# Reading an antibody interface through its mutations

The target was a Curtobacterium protein containing a regulator of ribonuclease activity B domain, and the binder was an antibody Fv.

Target sequence: MWPFRKRPETVPSLPTNPVLQQIVQRGGDLSQPRDWVHFVYFPDGGSARAASARIAAAGWNVAVKPSGVEWYVAADQQNVLVDDARLGEAVRFFEGITAETSGAQWDGYEASI

Starting design: VH: QVQLQESGPGLVKPSETLSLTCTVSGFPFRRFSWHWVRQAPGKGLEWLGVIYYNEKTKYNTPFTSRLTISVDTSKNQFSLKLSSVTAADTAVYYCARLPSLDGDHWGQGTLVTVSS VL: EIVLTQSPDFQSVTPKEKVTITCRASQSIGTSLHWYQQKPDQSPKLLIKHASELLSGIPSRFSGSGSGTDFTLTINSLEAEDAATYYCQQEFKDRYTFGQGTKLEIK

Backbone model:
């Protein structure tokens, strides 16, 4: 379960991204704001914390946690309209984070129903 | 490949607390929403509950007063505690990652018997 | 609160027959319905997600259909290895329930 939302916008009736399609299949309404989260893994806490500062500066709420021998940043936004365009912007941003940090890996995202 | 493994005591006395741990390996706690499901001998599958990345939980209605699911991300583990057990809680307990874009993953299951 | 009722509870079938298993939801769940196969002493295995999406590696003789409240799993030419118990499961709006199961045996 994922908590949500602030402003409505028009949403395409046929999103192209499989995650957005799955939201609709599970009874979600893409015209409504929702919460979403991205996960980026790092080989150590120092690199995770450094990246988290940049991610926070870009407008994400961040949590930094250990996971086994790795660390991760969970970057969330609340009450936003998630469409194909916003998803594409986020993918490019997090790919940029991983490209600039040795050993980092973006593990994808989750969005609420 | 992602692997899930249940561990914990196979025998629990009535009125005590059943406690199990699921260890996730081969894949860190990425996109974690992790489930517990059980199956009494000869019976069907029964969903118990789920824990999400932000540690919020959702429990099947009959279990809301007795069930606690928790997570320790540093060990890639999540756990189940079921209080006040009776013989009706005898079952194979599975930890699972239920369907996502990548399909499902299940532990092998562990039998827990509630008996004196 | 969403109840899934499967039919039949049990069926003895001959190889190469077409088998149909149904799942009825107590309220509309769109297409948020999955089908699992469970063989004796094994964990469940996902066959079909979202009512009709066959998972990679699952034989094409399996198919699913339906939406709303009525769903069907079809095995078009049963093979001996398909003897198992089949479950439907729903996750509409993050609620999770399983049907009671349908056991298939080979004559």
């Amino acid at each position: 379960m994922w908590p949500f939302r602030k402003r409505p916008e028009t949403v395409p009736s046929l999103p192209t991204n499989p995650v957005l399609q799955q939201i609709v299949q599970r009874g979600g309404d893409l015209s409504q704001p929702r919460d979403w989260v991205h996960f980026v893994y790092f080989p150590d806490g120092g690199s995770a914390r450094a990246a988290s500062a940049r991610i926070a500066a870009a407008g994400w709420n961040v949590a930094v946690k250990p996971s086994g021998v790795e660390w991760y940043v969970a970057a969330d936004q609340q009450n936003v309209l998630v469409d194909d365009a916003r998803l594409g912007e986020a993918v490019r941003f997090f790919e940029g984070i991983t490209a600039e940090t040795s050993g980092a890996q973006w593990d994808g995202y989750e969005a609420s129903i | 490949q992602v692997q899930l493994q249940e561990s914990g005591p196979g025998l629990v006395k009535p009125s005590e607390t059943l406690s199990l741990t699921c260890t996730v390996s081969g894949f860190p706690f990425r996109r974690f929403s992790w489930h517990w499901v059980r199956q009494a001998p000869g019976k069907g599958l029964e969903w118990l509950g789920v824990i999400y990345y932000n540690e919020k939980t959702k429990y099947n209605t009959p279990f809301t007063s007795r069930l606690t699911i928790s997570v320790d991300t540093s060990k890639n583990q999540f756990s189940l505690k079921l209080s006040s057990v009776t013989a009706a809680d005898t079952a194979v307990y599975y930890c699972a990652r239920l369907p996502s874009l990548d399909g499902d993953h299940w532990g092998q299951g562990t039998l827990v018997t509630v008996s004196s | 609160e969403i109840v899934l009722t499967q039919s039949p509870d049990f069926q003895s079938v001959t190889p190469k027959e077409k088998v149909t298993i149904t799942c009825r939801a107590s309220q509309s769940i769109g297409t948020s319905l999955h089908w699992y196969q469970q063989k004796p002493d094994q964990s469940p295995k996902l066959l079909i997600k979202h009512a009709s999406e066959l998972l990679s590696g699952i034989p094409s003789r399996f198919s699913g259909s339906g939406s709303g409240t009525d769903f069907t799993l079809t095995i078009n030419s049963l093979e001996a290895e398909d003897a198992a118990t089949y479950y439907c499961q729903q996750e509409f709006k993050d609620r999770y329930t399983f049907g009671q199961g349908t056991k298939l045996e080979i004559k």

All structures and binding outcomes here came from computation, not measurement. Numbering is sequential along each chain. Antibody residues carry a VH or VL label, and unlabelled residues belong to the target.

The site had two main parts. VH covered a sheet bearing hydrophobic Val37 and Phe39 and acidic Asp107 and Glu110, with its framework reaching Pro66 through Gly68. VL gathered around Gln25, Arg26 and Gly27, where a helix ended in a loop.

## VL Gly30Arg

VL Gly30, in CDR-L1, had no consistent contact with the target. In the arginine mutant, the antibody's predicted hold was essentially unchanged, so the starting sequence remained the working design. The arginine hydrogen-bonded to the Val24 backbone and lay against Gly27, perhaps gaining only enough to pay for immobilizing a flexible side chain.

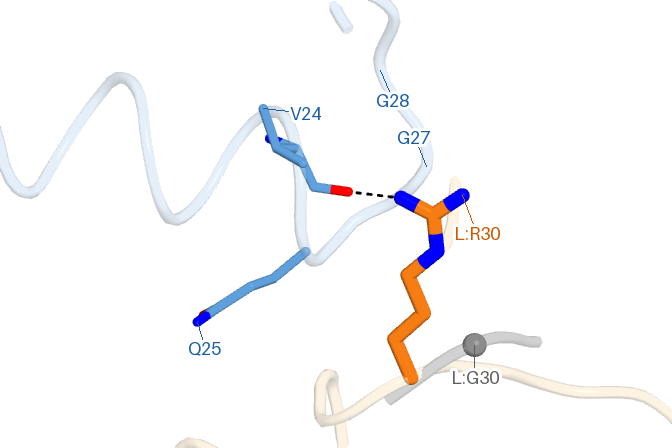
VL Gly30Arg, with the old residue in gray, the new one in orange, and target Val24, Gln25, Gly27 and Gly28 in blue. These views use one predicted model apiece and draw its polar contacts as dashes; the discussion ignores those that don't recur across predictions.

## VH Tyr53Thr

VH Tyr53, in CDR-H2, rested on Val37, Phe39 and Ala74. Against the working design, the computed outcome for threonine was a loss, and tyrosine stayed. The mutant could not be placed reliably on the target. Threonine was probably too short to cover this hydrophobic patch.

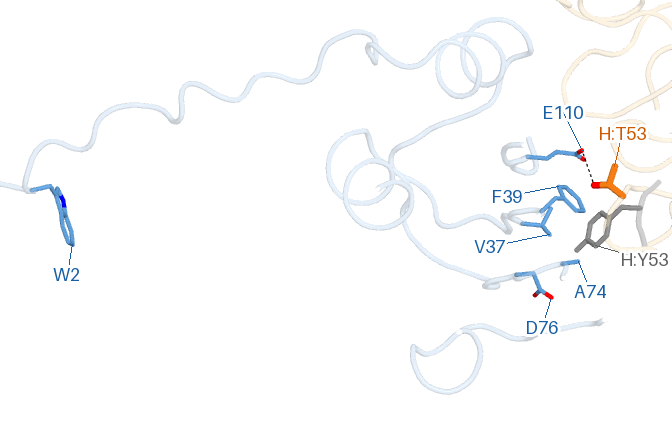
VH Tyr53Thr with target Val37, Phe39 and Ala74.

## VH Arg31Lys and VH Tyr52Leu

VH Arg31, in CDR-H1, touched Phe39 and Glu110 and hydrogen-bonded to the Tyr109 backbone, while VH Tyr52, in CDR-H2, had no stable partner on the target. With both mutations, binding was expected to decrease, and neither was kept. No dependable binding geometry emerged, so contacts could not show which was responsible.

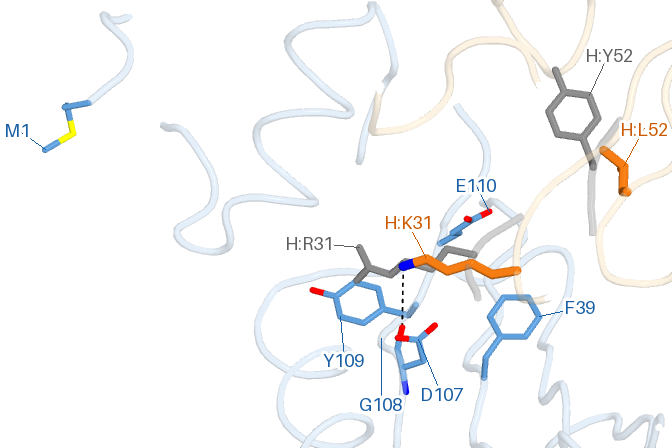
VH Arg31Lys and VH Tyr52Leu with target Phe39, Tyr109 and Glu110.

## VH Phe29Ile and VL Asp94Arg

Isoleucine replaced VH Phe29, which grazed Tyr41 and Ser67, and arginine replaced VL Asp94 of CDR-L3, which formed a salt bridge with Arg26 and touched Ile113. The predicted outcome was a decline, and the pair was dropped. The pose was uncertain. Repulsion from Arg26 was a plausible cause, though the charge reversal was never tested alone.

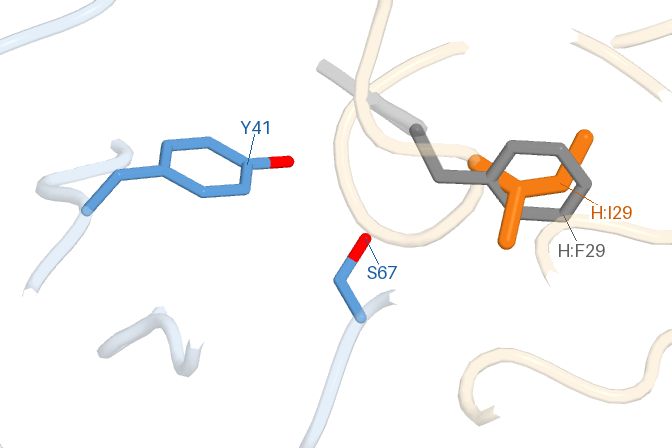
VH Phe29Ile, laid onto the earlier design's pose, with target Tyr41 and Ser67.

## VH Arg31Ile and VL Lys93Ser

VH Arg31 lay against Phe39 and Glu110, while VL Lys93 touched Gly27 and shared a backbone hydrogen bond with Arg26. In the double mutant, the modelled hold was weaker, and the working design stood. Without a trustworthy pose, the loss could not be traced to either site.

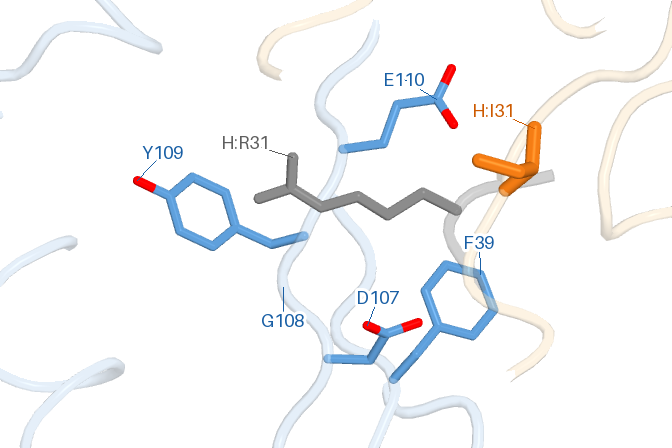
VH Arg31Ile with target Phe39, Asp107 and Glu110.

## VL Glu91Asp

VL Glu91, in CDR-L3, leaned on Arg26 and formed a salt bridge with it. Compared with the working design, the predicted result for aspartate was a large gain, and it was carried forward.

The shorter acid kept those interactions and added a backbone hydrogen bond with Arg26. The pose also shifted: VH Leu101 in CDR-H3 gained packing and a backbone hydrogen bond with Gln22, and VH Arg30 replaced VH Arg31 against Phe39. Keeping the charge while removing a methylene may have let the antibody settle more snugly against the helix.

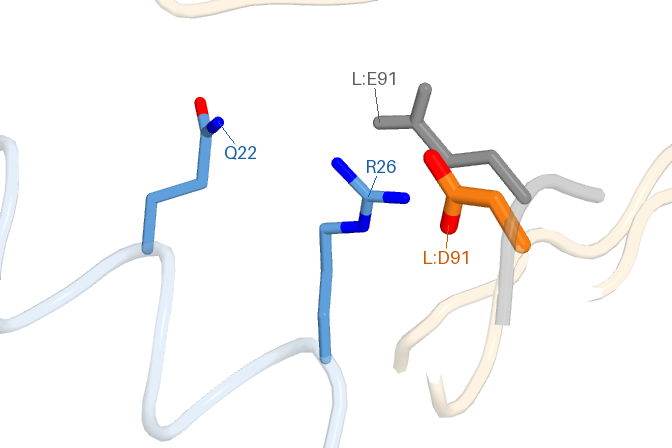
VL Glu91Asp with target Gln22 and Arg26.

## VH Arg30Asn and VL Lys93Arg

VH Arg30 now lay across Phe39, Tyr41 and Tyr72, hydrogen-bonding to Tyr41 and pairing with Asp107. VL Lys93 still met Arg26 and Gly27. With both replaced, binding was expected to fall, so the mutant was set aside.

VL Arg93 added a hydrogen bond to the Gly27 backbone, but VH Asn30 only brushed Tyr41 and Ser67, and VH Pro28 lost Tyr41. Reduced coverage of the aromatic patch probably outweighed the gains.

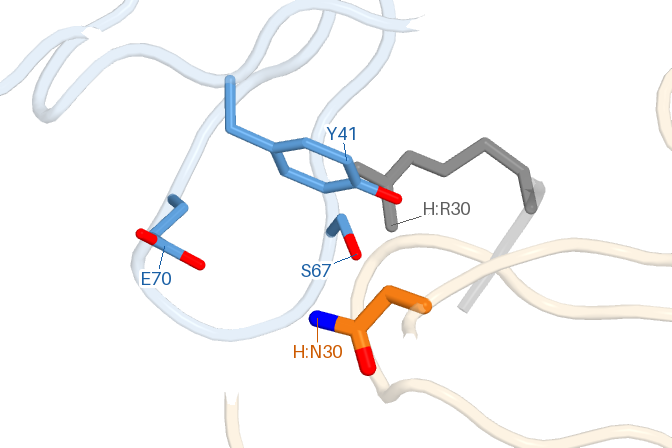
VH Arg30Asn, with the old binder laid onto the new pose, beside target Tyr41, Ser67 and Glu70.

## VH Pro28Arg and VH Arg30Leu

Arginine replaced VH Pro28, which touched Tyr41 and Asp107, while leucine replaced VH Arg30 on the aromatic patch. The computed outcome was an improvement, and both joined the working design.

VH Arg28 formed salt bridges with Glu70 and Asp107, hydrogen-bonded to Gln105 and lay against Tyr41. VH Leu30 covered Phe39 and Tyr72, and VH Arg31 regained Phe39. The loop seemed to benefit from dividing charge pairing and hydrophobic packing between positions, although neither mutation was tested separately.

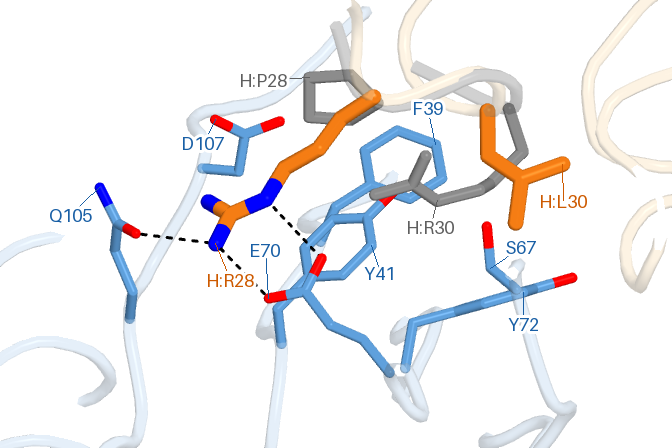
VH Pro28Arg and VH Arg30Leu with target Phe39, Tyr41, Glu70, Tyr72, Gln105 and Asp107.

## VH Arg31Lys

VH Arg31 now contacted Phe39 and Gly108, hydrogen-bonded to the Asp107 backbone and paired with Glu110. In the lysine mutant, the predicted hold was about the same, and arginine stayed. Lysine retained only packing against Phe39 and Glu110, suggesting that the polar bonds contributed little net benefit.

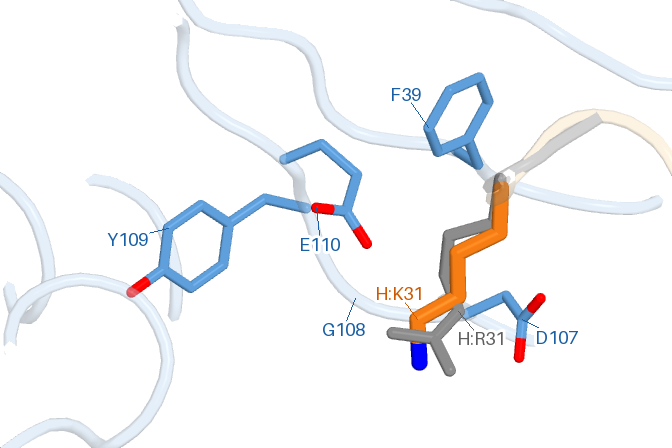
VH Arg31Lys with target Phe39, Asp107, Gly108 and Glu110.

## VH Leu30Trp and VL Phe92Lys

VH Leu30 sat on Phe39 and Tyr72, and VL Phe92 on Arg26 and Gly27. Relative to the working design, the modelled result was a loss, and both mutations were discarded.

Tryptophan kept the aromatic contacts and reached Ser67, but VL Lys92 found no lasting partner. VH Leu101 and VL His50 also lost contacts with the helix. Trading a ring for a positive charge beside Arg26 may have loosened this region, though tryptophan could have contributed.

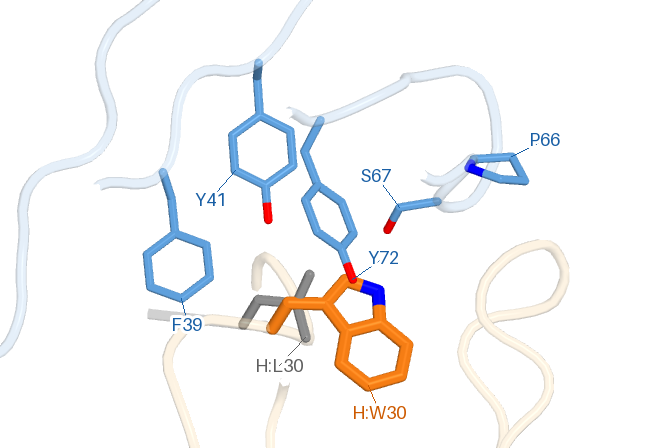
VH Leu30Trp with target Phe39, Ser67 and Tyr72.

## VL His50Asn and VL Lys93Tyr

VL His50, in CDR-L2, rested against Gln25, and VL Lys93 held the Arg26 backbone. Once both were mutated, binding was expected to drop sharply, and the working design was retained.

VL Asn50 merely skimmed the helix, and VL Tyr93 disengaged. VL Asp94 lost its salt bridge to Arg26, and VH Leu101 its hydrogen bond to Gln22. The disruption apparently spread around the helix, with neither mutation identifiable as the source.

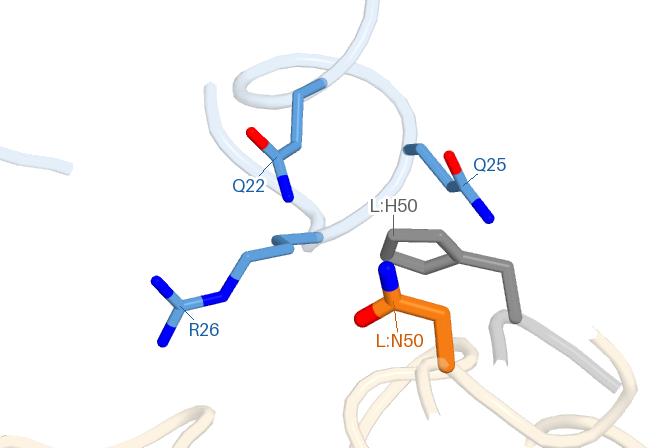
VL His50Asn with target Gln22, Gln25 and Arg26.

## VH Arg28Phe and VH Arg31His

Phenylalanine and histidine replaced the CDR-H1 arginines that together paired with Glu70, Asp107 and Glu110. The predicted outcome was a decline, so both arginines stayed.

VH Phe28 scarcely reached Asp107, and VH His31 kept only Phe39. A new salt bridge from VH Arg97 to Glu110 apparently could not compensate for stripping positive charge from this loop.

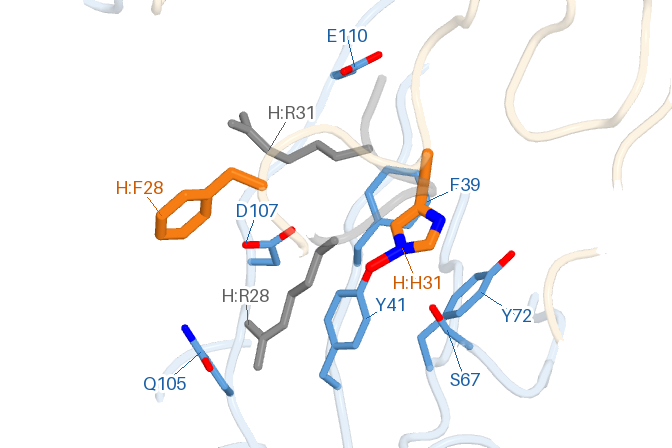
VH Arg28Phe and VH Arg31His with target Phe39, Tyr41, Asp107 and Glu110.

## VH Tyr53Leu

VH Tyr53 still covered Val37, Phe39 and Ala74. In the leucine mutant, the computed hold was weaker, and tyrosine was kept. Leucine touched Phe39 and Glu110 but left Val37 and Ala74. Together with the threonine result, this suggested that the patch needed the ring's reach and shape as well as hydrophobicity.

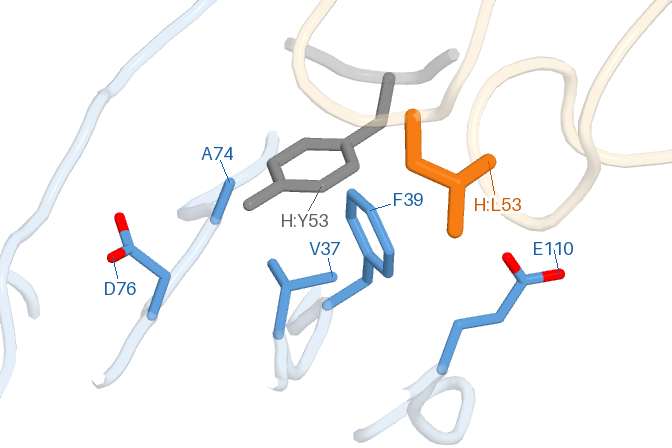
VH Tyr53Leu with target Val37, Phe39, Ala74 and Glu110.

## VL Gly30Arg and VL Ser32Ala

In CDR-L1, VL Gly30 lacked a regular contact, and VL Ser32 lightly touched Gln25 and Arg26. Against the working design, the predicted outcome was a gain, and both mutations were adopted.

VL Arg30 hydrogen-bonded to the backbones of Val24 and Gly28 and lay along Gly27, while VL Ala32 nestled against Arg26. Elsewhere, VH Arg31 gained a salt bridge to Asp107, and VH Leu101 lost its Gln22 hydrogen bond. Arginine alone had been neutral in the starting design, so the benefit may have come from alanine, the combination or the intervening mutations making arginine more useful.

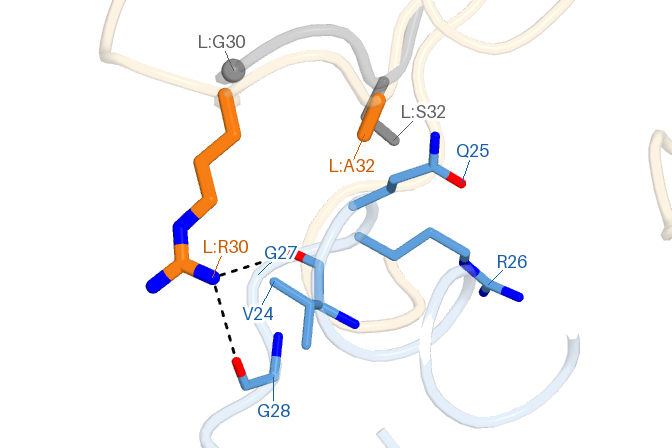
VL Gly30Arg and VL Ser32Ala with target Val24 through Gly28.

## VH Leu30Tyr

VH Leu30 contacted Phe39 and Tyr72. With tyrosine there, binding was expected to stay roughly level, and leucine remained. The ring additionally reached Ala74, but VH Arg31 lost its Asp107 salt bridge and its packing against Glu110. These effects may have cancelled, or each may have been small.

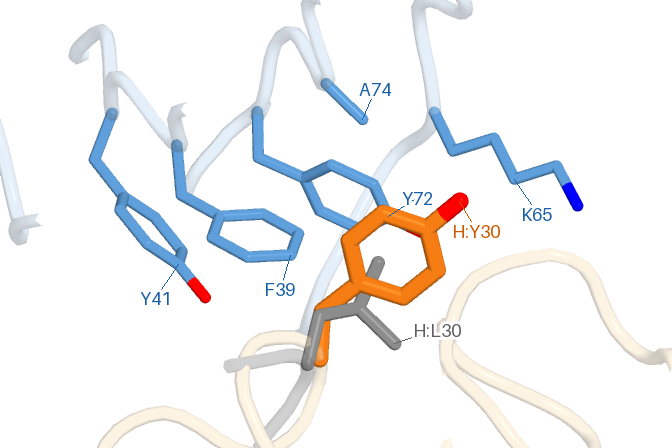
VH Leu30Tyr with target Phe39, Tyr72 and Ala74.

## VL Arg30Lys and VL Asp91Glu

Lysine replaced VL Arg30, which bonded to the Val24 and Gly28 backbones, and glutamate returned in place of VL Asp91 beside Arg26. The modelled outcome was a decline, and neither was kept.

VL Lys30 only grazed Gly27. VL Glu91 preserved the salt bridge but lost the backbone hydrogen bond, and Arg26 lost its bonds to VL Asp94 and VL Tyr96 while gaining one to VH Pro99. Both mutations conserved charge, so geometry probably made the difference.

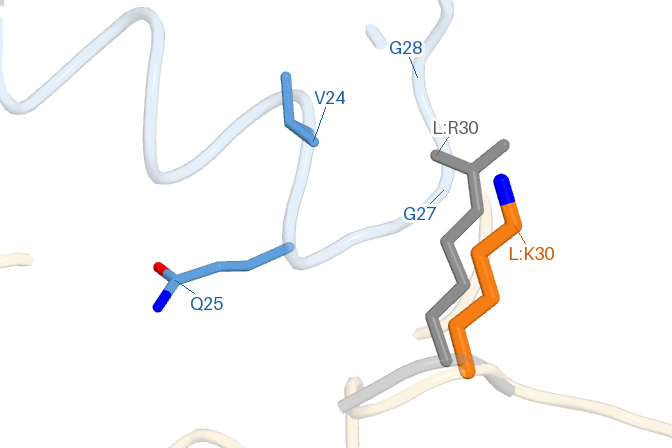
VL Arg30Lys with target Val24, Gly27 and Gly28.

## VH Arg31Asn and VL Lys93Leu

VH Arg31 touched Phe39 and paired with Asp107 and Glu110, while VL Lys93 met Arg26 and Gly27. In this mutant, the predicted hold was about unchanged, and the working design stood.

VH Asn31 made only glancing contact, again suggesting that the arginine's bonds were dispensable. VL Leu93 kept the Gly27 contact and the backbone bond to Arg26, which does not involve its side chain, and VL Asp94 regained Ile113.

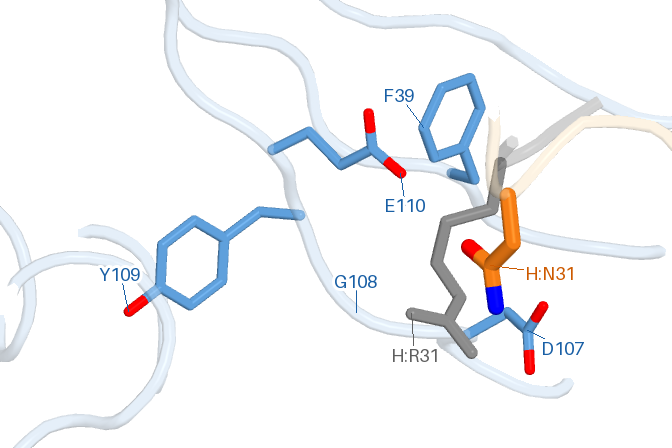
VH Arg31Asn with target Phe39, Asp107 and Glu110.

## The resulting design

The best design combined VH Pro28Arg, VH Arg30Leu, VL Gly30Arg, VL Ser32Ala and VL Glu91Asp. It was predicted to bind far better than the start, with a confidently modelled interface.

Final design: VH: QVQLQESGPGLVKPSETLSLTCTVSGFRFLRFSWHWVRQAPGKGLEWLGVIYYNEKTKYNTPFTSRLTISVDTSKNQFSLKLSSVTAADTAVYYCARLPSLDGDHWGQGTLVTVSS VL: EIVLTQSPDFQSVTPKEKVTITCRASQSIRTALHWYQQKPDQSPKLLIKHASELLSGIPSRFSGSGSGTDFTLTINSLEAEDAATYYCQQDFKDRYTFGQGTKLEIK

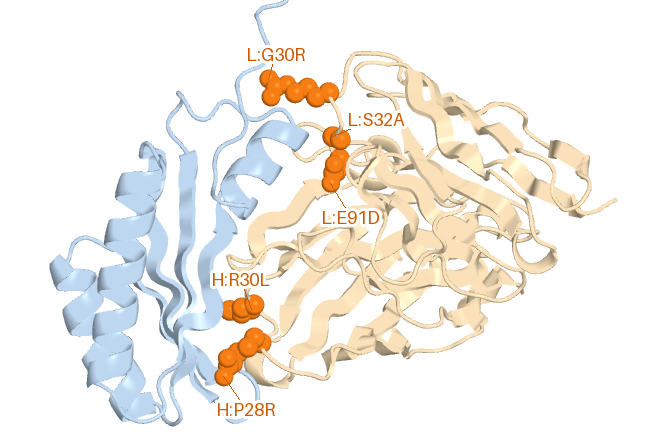
The whole final complex, with the target in pale blue, the binder in pale orange and the side chains that differ from the start as orange spheres.

## What this target wants

Around Arg26, the predictions favored a close-fitting acidic and aromatic surround: VL Asp91, VL Asp94, VL Phe92 and VL Tyr96. The short acid at VL 91 was the clearest single gain. Small VL Ala32 and backbone-binding VL Arg30 helped as a pair, while VL His50 and VL Glu53 held Gln25.

On the sheet, they favored arginine at VH 28 for Glu70 and Asp107, together with leucine or tyrosine at VH 30 for Phe39 and Tyr72, and tyrosine at VH 53. VH 31 tolerated lysine or asparagine in later designs, and VL 93 accepted leucine with its backbone bond intact.

The predictions argued against shrinking VH 53 or lengthening the acid at VL 91. More tentatively, because the mutations came in pairs, they disfavored positive charge at VL 92 or VL 94, a small polar residue at VH 30, asparagine at VL 50 with tyrosine at VL 93, and removing the arginines at VH 28 and VH 31 together.